# Substitutions in a minibinder for dTDP-3-amino-3,6-dideoxy-alpha-D-galactopyranose 3-N-acetyltransferase

The target is dTDP-3-amino-3,6-dideoxy-alpha-D-galactopyranose 3-N-acetyltransferase.

Target sequence: MNYLCISEDVQLGKDVRLAKFINLYGCAIGDNTKIGAFVEVQKNAVIGRNCKISSHTFICEGVTIEDDVFIGHGVTFVNDTYPRATAADGKLQTEADWKVEPTLIKKGASIGSGATILANVTIGERAIVGAGSVVTRDVLPDTIVAGNPAKIIRKVETEKK

Starting binder sequence: SDEEMAIMILFGILRGELSQLDSLEYYLEAAKEFAKEKPKLYEMIERVFEELVKYWENDPEKVKEIQRKYLEELKKYAEENGFEELWRELFNR

Predicted structure:
């Protein structure tokens, strides 16, 4: 029994680890990245090296995740700011009825479990998004944001010796 | 401290870490709130706001020019007000 749905067009780097019940198509995943169970990664999504994508997370088209990123459990990315079930004629919308709105998660960022990341945001390098947050705007590097809508709380402190 | 937060936020804006106008406006207002008891920094943030919003969506080269101008001004402020270490941490990241 094959527990993976991996399309032929998927690009997997070296030593990528995939848990069971994963759906991948049209995407690229960099070296050493670990993907948890029940994750879907849609076409044109890109995931860098040394990332951890925890279980039940949905990575939609238009999302780019750079190296060394941590994504918690059950994180939802959204790629359409104004979704509608139906078009102006009242019929169900198709893929041609909307535009993909990009989102970028920069190197070293951490996104807490249960967060929702809206379309058209950039999460800065080494930033931390608190668990359960709804991110509606860009997050500056080296900051901690949390809440719904997520707001800046403090800077990420560098450990010194 | 509130002043360190204002400096960090303004630094991020000036290094080009934001893409959306809504984000720019939010962070500029947040920086002003953190700087409310520091008149020189508050006034710098207001000037940055006025100049960046004018060009943000239609003149990226002018935005970069403004960002470079105020990054130098912020550096000077940090050095004169005892935030040299914070500046080095931010700049070297």
């Amino acid at each position: 029994m094959n527990y993976l749905c991996i399309s032929e067009d998927v690009q997997l780097g070296k030593d990528v680890r995939l848990a069971k019940f994963i759906n991948l198509y049209g995407c690229a995943i960099g070296d050493n990245t670990k993907i948890g169970a029940f994750v879907e990664v849609q076409k044109n999504a890109v995931i860098g090296r040394n990332c951890k994508i925890s279980s039940h997370t949905f990575i939609c088209e238009g999302v780019t995740i750079e190296d060394d990123v941590f994504i918690g459990h059950g994180v939802t990315f959204v790629n359409d700011t104004y979704p509608r079930a139906t078009a102006a004629d009242g019929k169900l919308q198709t893929e041609a009825d909307w535009k993909v709105e990009p989102t970028l998660i920069k190197k070293g960022a951490s996104i807490g479990s249960g967060a929702t990341i809206l379309a058209n945001v950039t999460i800065g390098e080494r930033a931390i998004v608190g668990a359960g947050s709804v991110v509606t705007r860009d997050v500056l590097p080296d900051t901690i944001v949390a809440g719904n809508p997520a707001k800046i709380i403090r800077k990420v402190e560098t450990e010194k010796k | 401290s509130d002043e360190e937060m204002a400096i960090m936020i303004l630094f991020g804006i000036l290094r080009g870490e934001l893409s959306q106008l809504d984000s720019l406006e939010y962070y500029l207002e947040a920086a002003k709130e953190f700087a409310k008891e520091k008149p020189k920094l508050y006034e710098m943030i207001e000037r940055v706001f006025e100049e960046l919003v004018k060009y943000w969506e239609n003149d990226p080269e002018k935005v970069k020019e403004i960002q470079r101008k105020y990054l130098e001004e912020l550096k000077k402020y940090a050095e004169e007000n005892g935030f040299e270490e914070l500046w080095r941490e931010l700049f070297n990241r």

All structures and binding effects here are computed, and only experiments could confirm them.

## M5T

Binder M5, in helix 1, rests against target I152 and R154. What happens with the shorter threonine?

Prediction: Predicted affinity is about the same, and the starting design remains the running best. T5 keeps only the contact with target R154. Nearby contacts shift, with binder E4 now reaching target K155, which may offset the loss.

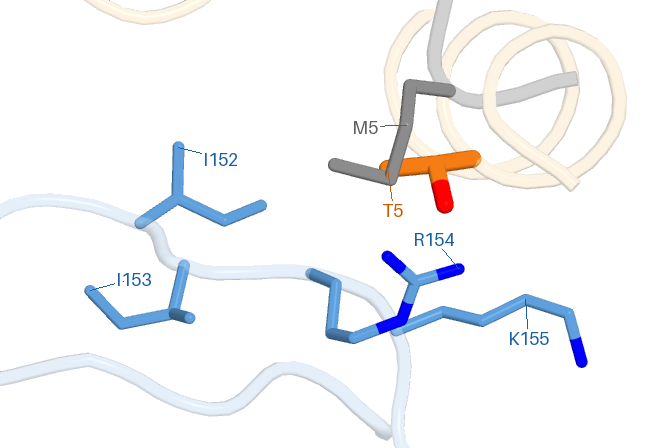
M5T near target I152 and R154, with the old side chain gray, the new one orange and target residues blue. Only one of the repeated predictions is pictured each time, with dashes for its possible hydrogen bonds; the discussion ignores those that don't recur across predictions.

## L18Y

Binder L18 sits in a loop and touches target D138 and L140. How does tyrosine fare there?

Prediction: The substitution is predicted to destabilize the complex and is dropped. The mutant cannot be placed reliably on the target, so its contacts are unknown. The space that holds leucine may be too tight for an aromatic ring.

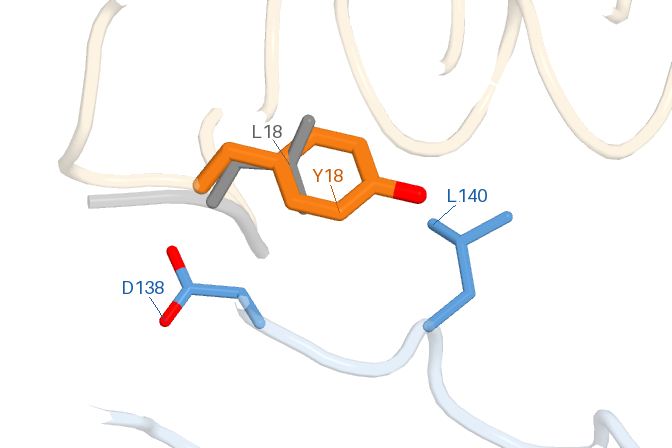
L18Y beside target D138 and L140.

## E17A

Binder loop residue E17 forms a salt bridge with target K106 and lies against P141. What does trimming it to alanine do?

Prediction: Predicted affinity is essentially unchanged, and E17 stays. A17 still touches target P141 but cannot pair with K106, suggesting that this salt bridge contributes little.

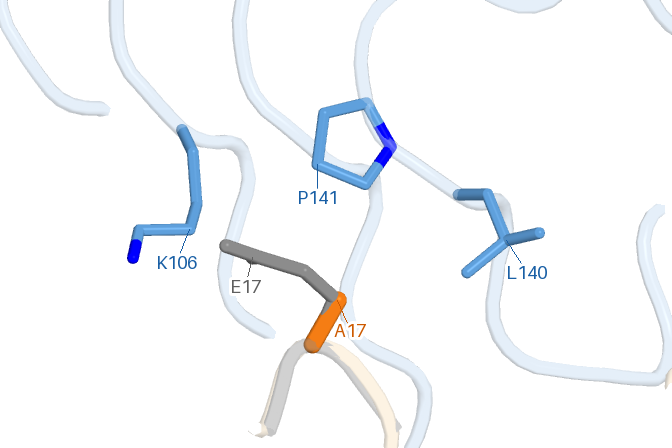
E17A with target K106, L140 and P141.

## Y26D

In helix 2, binder Y26 leans on target R137 and hydrogen-bonds to the backbone of I152. What if it becomes aspartate?

Prediction: Predicted affinity is lower, so tyrosine is retained. D26 forms a salt bridge with target R137, which binder D22 also now touches, but the bond to target I152 disappears. A charge pair apparently cannot replace tyrosine's reach and broad packing surface.

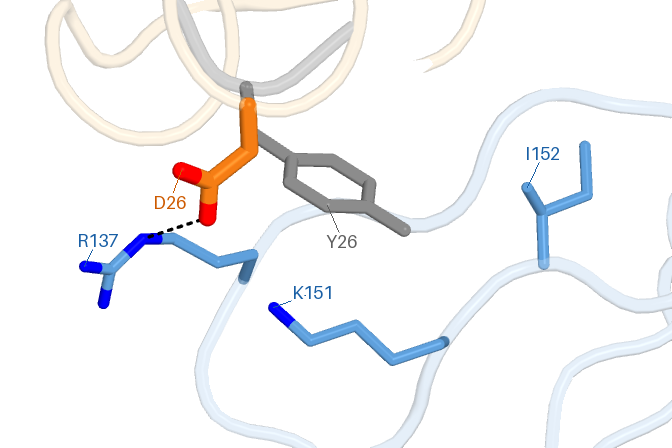
Y26D with target R137, K151 and I152.

## M8F

Binder M8, in helix 1, contacts target T143 and K155. How does the complex respond to phenylalanine?

Prediction: M8F is predicted to stabilize the complex, and this mutant becomes the running best. F8 lies against target D142 and K155, while target I152 gains packing from binder Y26 and loses it from M5. The flat ring may give the hydrocarbon part of target K155 a firmer surface than flexible methionine does.

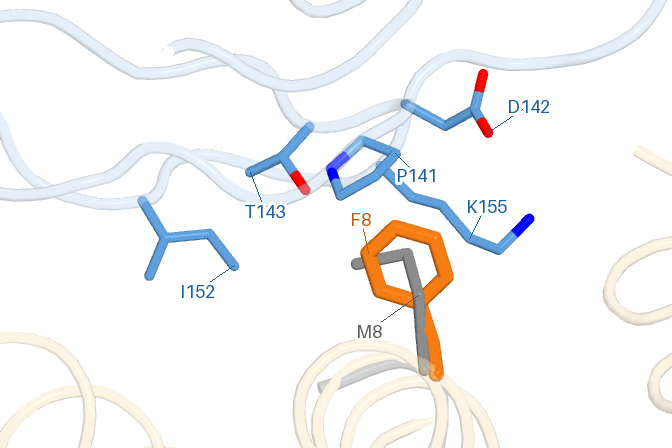
M8F among target D142, T143 and K155.

## Y27Q

Binder Y27, in helix 2, hydrogen-bonds to the backbone of target D138 and touches L140. What is the effect of glutamine?

Prediction: Predicted affinity is much lower, and the mutant is set aside. Q27 makes both of the same contacts, so these alone do not explain the drop. A slimmer, polar side chain may cover the hydrophobic target L140 less well.

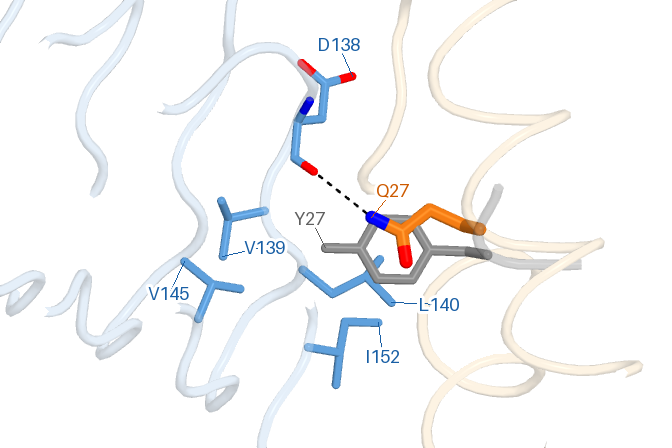
Y27Q near target D138, L140 and I152.

## F49R

Binder F49, in helix 3, has no lasting contact with the target. What follows from placing arginine there?

Prediction: Predicted affinity is higher, and F49R joins M8F in the running best. R49 makes no lasting target contact either, but binder M5 regains target I152 and binder Y26 reaches target K151. Any benefit is probably indirect, perhaps through helix packing or overall charge.

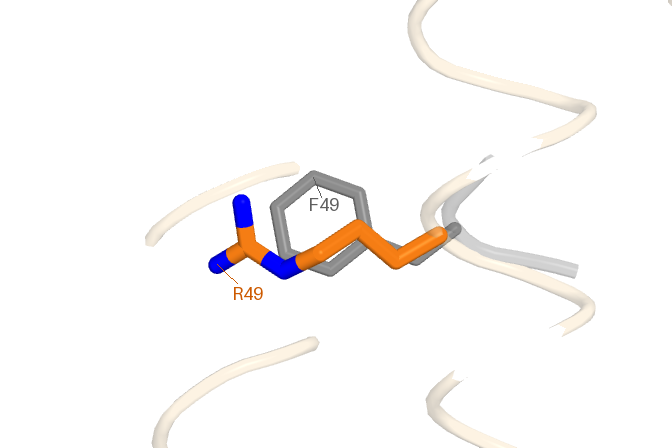
F49R, with no target residue close enough to show.

## S23R

Binder S23, in helix 2, nestles against target D138 and hydrogen-bonds to its backbone and side chain. How does a positively charged arginine do next to this aspartate?

Prediction: S23R is predicted to destabilize the complex greatly and is not kept. No trustworthy bound arrangement emerges. Despite the complementary charge, arginine is probably too large for a site where serine approaches so closely.

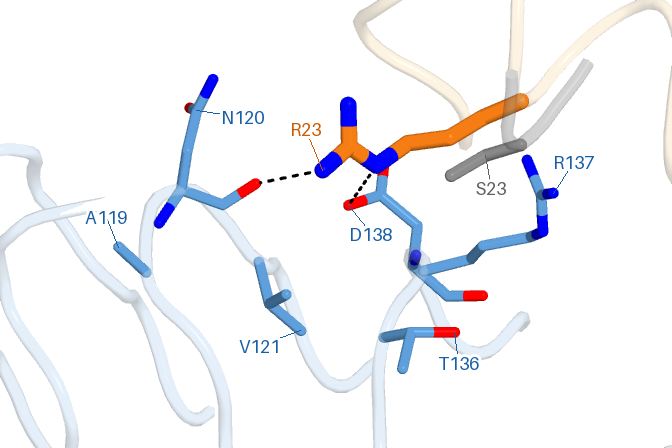
S23R with target N120, R137 and D138.

## E89Q

Binder E89 lies in helix 5 and has no persistent target contact. Does removing its charge with glutamine matter?

Prediction: The modelled complex is about as stable as before, so the running best stands. Q89 does not engage the target either, and the charge here seems unimportant.

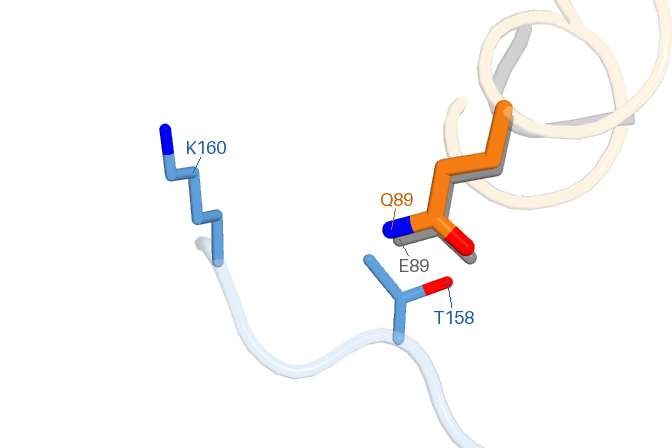
E89Q with target T158 and K160.

## Y27R

Binder Y27 meets target L140 and bonds to the D138 backbone. What does arginine do in its place?

Prediction: Predicted affinity is far lower, and Y27 stays. The binder adopts a different pose, in which R27 hydrogen-bonds to the backbones of target N44, G62 and V63 and the side chains of N44 and T64, and touches V46. These bonds likely reflect displacement, with a charged group poorly suited to the original spot beside target L140.

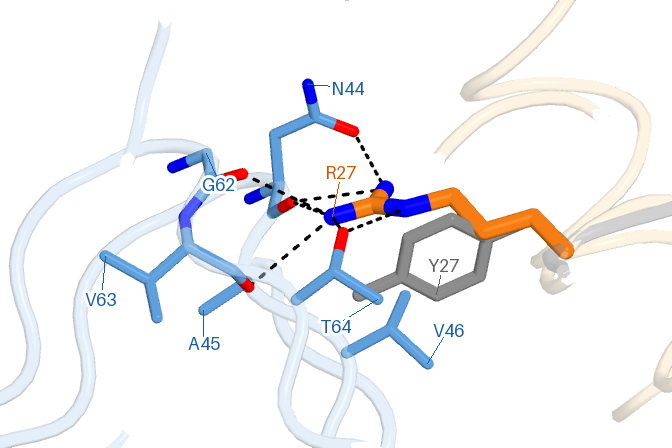
Y27R with the old binder laid onto the new pose, near target N44, V46, G62, V63 and T64.

## S23Q

Binder S23 bonds to both the backbone and the carboxylate of target D138. What about glutamine, another neutral hydrogen-bonding residue?

Prediction: This substitution is predicted to destabilize the complex severely, and serine is retained. As with arginine, the binder's placement is too uncertain to assign contacts. Since charged and neutral replacements both fare badly, their extra length is the likely problem.

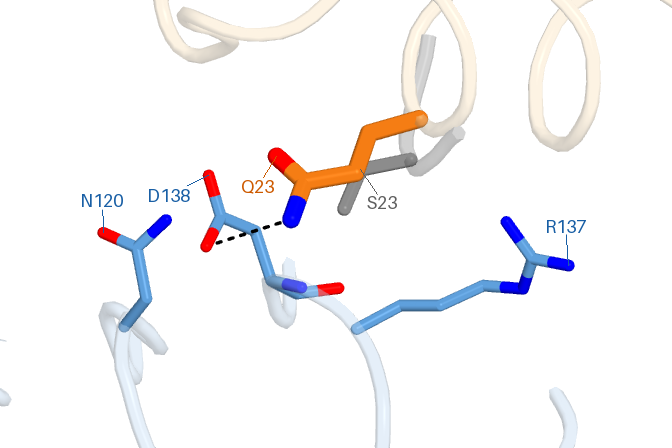
S23Q beside target N120, R137 and D138.

## Q20Y

Binder loop residue Q20 hydrogen-bonds to the backbone of target N120, while its own backbone bonds to target D138. What changes with tyrosine?

Prediction: The mutant has lower predicted affinity and is discarded. Y20 touches and hydrogen-bonds to target N120, but its backbone bond to D138 is gone. Binder S19 also loses its side-chain bond to target D138, and binder Y26 loses touch with target K151. The rigid ring may pull the loop out of position.

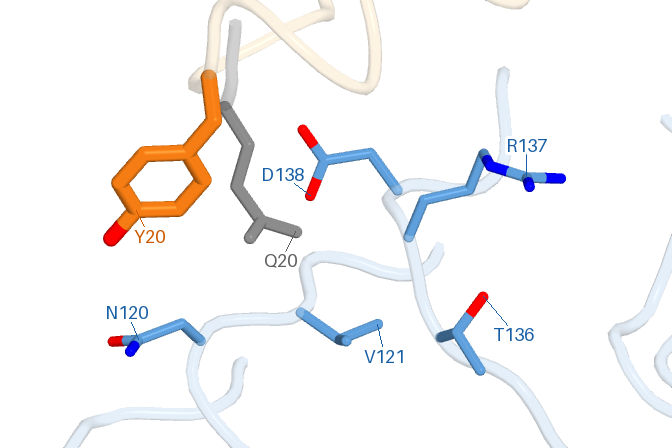
Q20Y near target N120, T136 and D138.

## Q20R

The same binder Q20 links the backbone of target N120 with D138. How does arginine compare?

Prediction: Q20R is predicted to stabilize the complex and is carried into the running best. R20 preserves glutamine's hydrogen bonds, adds one to the backbone of target T136 and lies along N120. Its long, flexible chain probably reaches backbone carbonyls without disturbing the loop's hold on target D138.

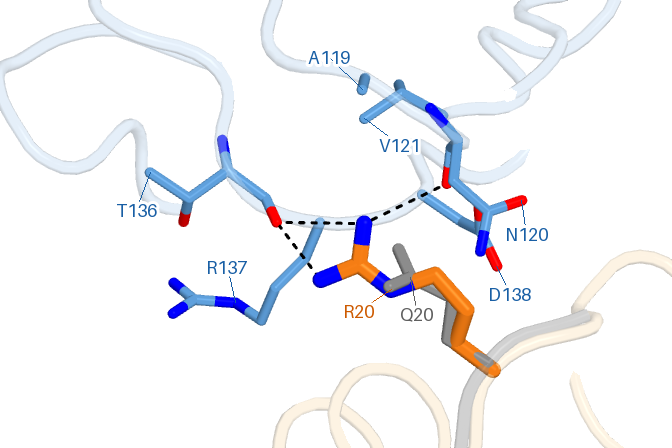
Q20R with target N120, T136 and D138.

## Y27I

Binder Y27 combines a bond to the target D138 backbone with packing against L140. What results from the purely hydrophobic isoleucine?

Prediction: Predicted affinity is lower, leaving the running best unchanged. I27 still touches target L140 but lacks the hydrogen bond. Binder Y26 shifts its backbone partner from target I152 to A150 and leaves K151, while binder M5 loses target I152. The penalty is milder than for glutamine or arginine, suggesting that hydrophobic bulk supplies part of what tyrosine offers.

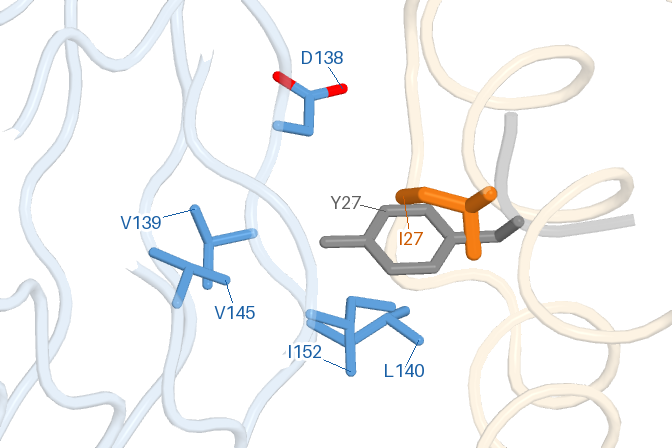
Y27I among target D138, L140 and I152.

## F91K

Binder F91, in helix 5, makes no consistent contact with the target. What happens when lysine replaces it?

Prediction: There is no appreciable change in predicted affinity, and the substitution is not adopted. K91 also stays off the target. Binder R93 moves away from the like-charged target R126 and bonds to the V156 backbone, with no evident net benefit.

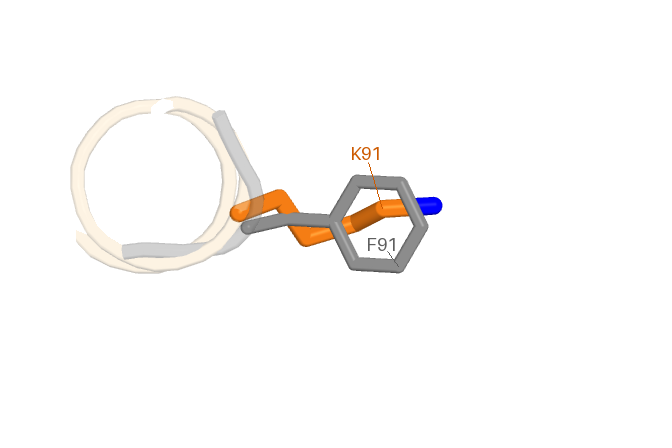
F91K, with no target residue near enough to draw.

## Which design is best overall?

The M8F/F49R/Q20R mutant is best. Its predicted affinity is much higher than that of the starting design, and its interface is modelled with confidence.

Final binder sequence: SDEEMAIFILFGILRGELSRLDSLEYYLEAAKEFAKEKPKLYEMIERVREELVKYWENDPEKVKEIQRKYLEELKKYAEENGFEELWRELFNR

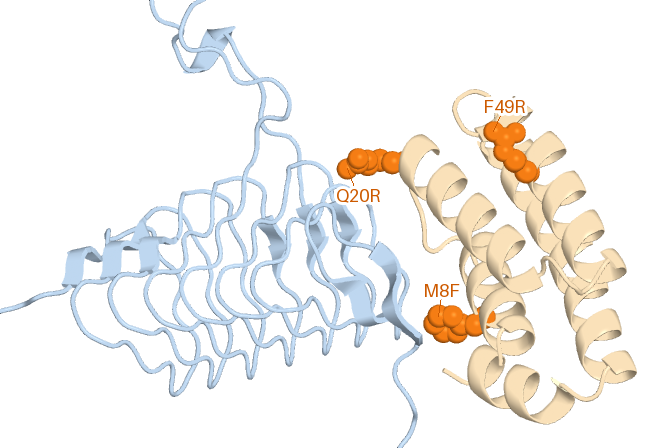
The whole final complex, with the target pale blue, the binder pale orange and the M8F/F49R/Q20R side chains as orange spheres.

## What does this target want from a binder?

The predictions favor a close network of hydrogen bonds around target D138, supplied by binder S19, the backbone of position 20, S23 and Y27. Position 23 does best with the small serine, and position 20 with a flexible donor, arginine, that reaches the backbones of target N120 and T136.

Beside this network, they favor hydrophobic cover for target L140 from binder L18 and Y27, and for target I152 from binder M5, I9 and Y26. Tyrosine appears to suit positions 26 and 27 because it both packs and bonds to the target backbone. Phenylalanine is preferred to methionine at binder position 8, against target K155, and arginine at 49 seems to help indirectly.

The changes to avoid in the binder are long side chains at 23, tyrosine at 18 or 20, aspartate at 26, and replacement of Y27, especially by glutamine or arginine. The substitutions tried at 5, 17, 89 and 91 make little predicted difference. Overall, close fit and backbone hydrogen bonds appear to matter more than salt bridges to target K106 or R137.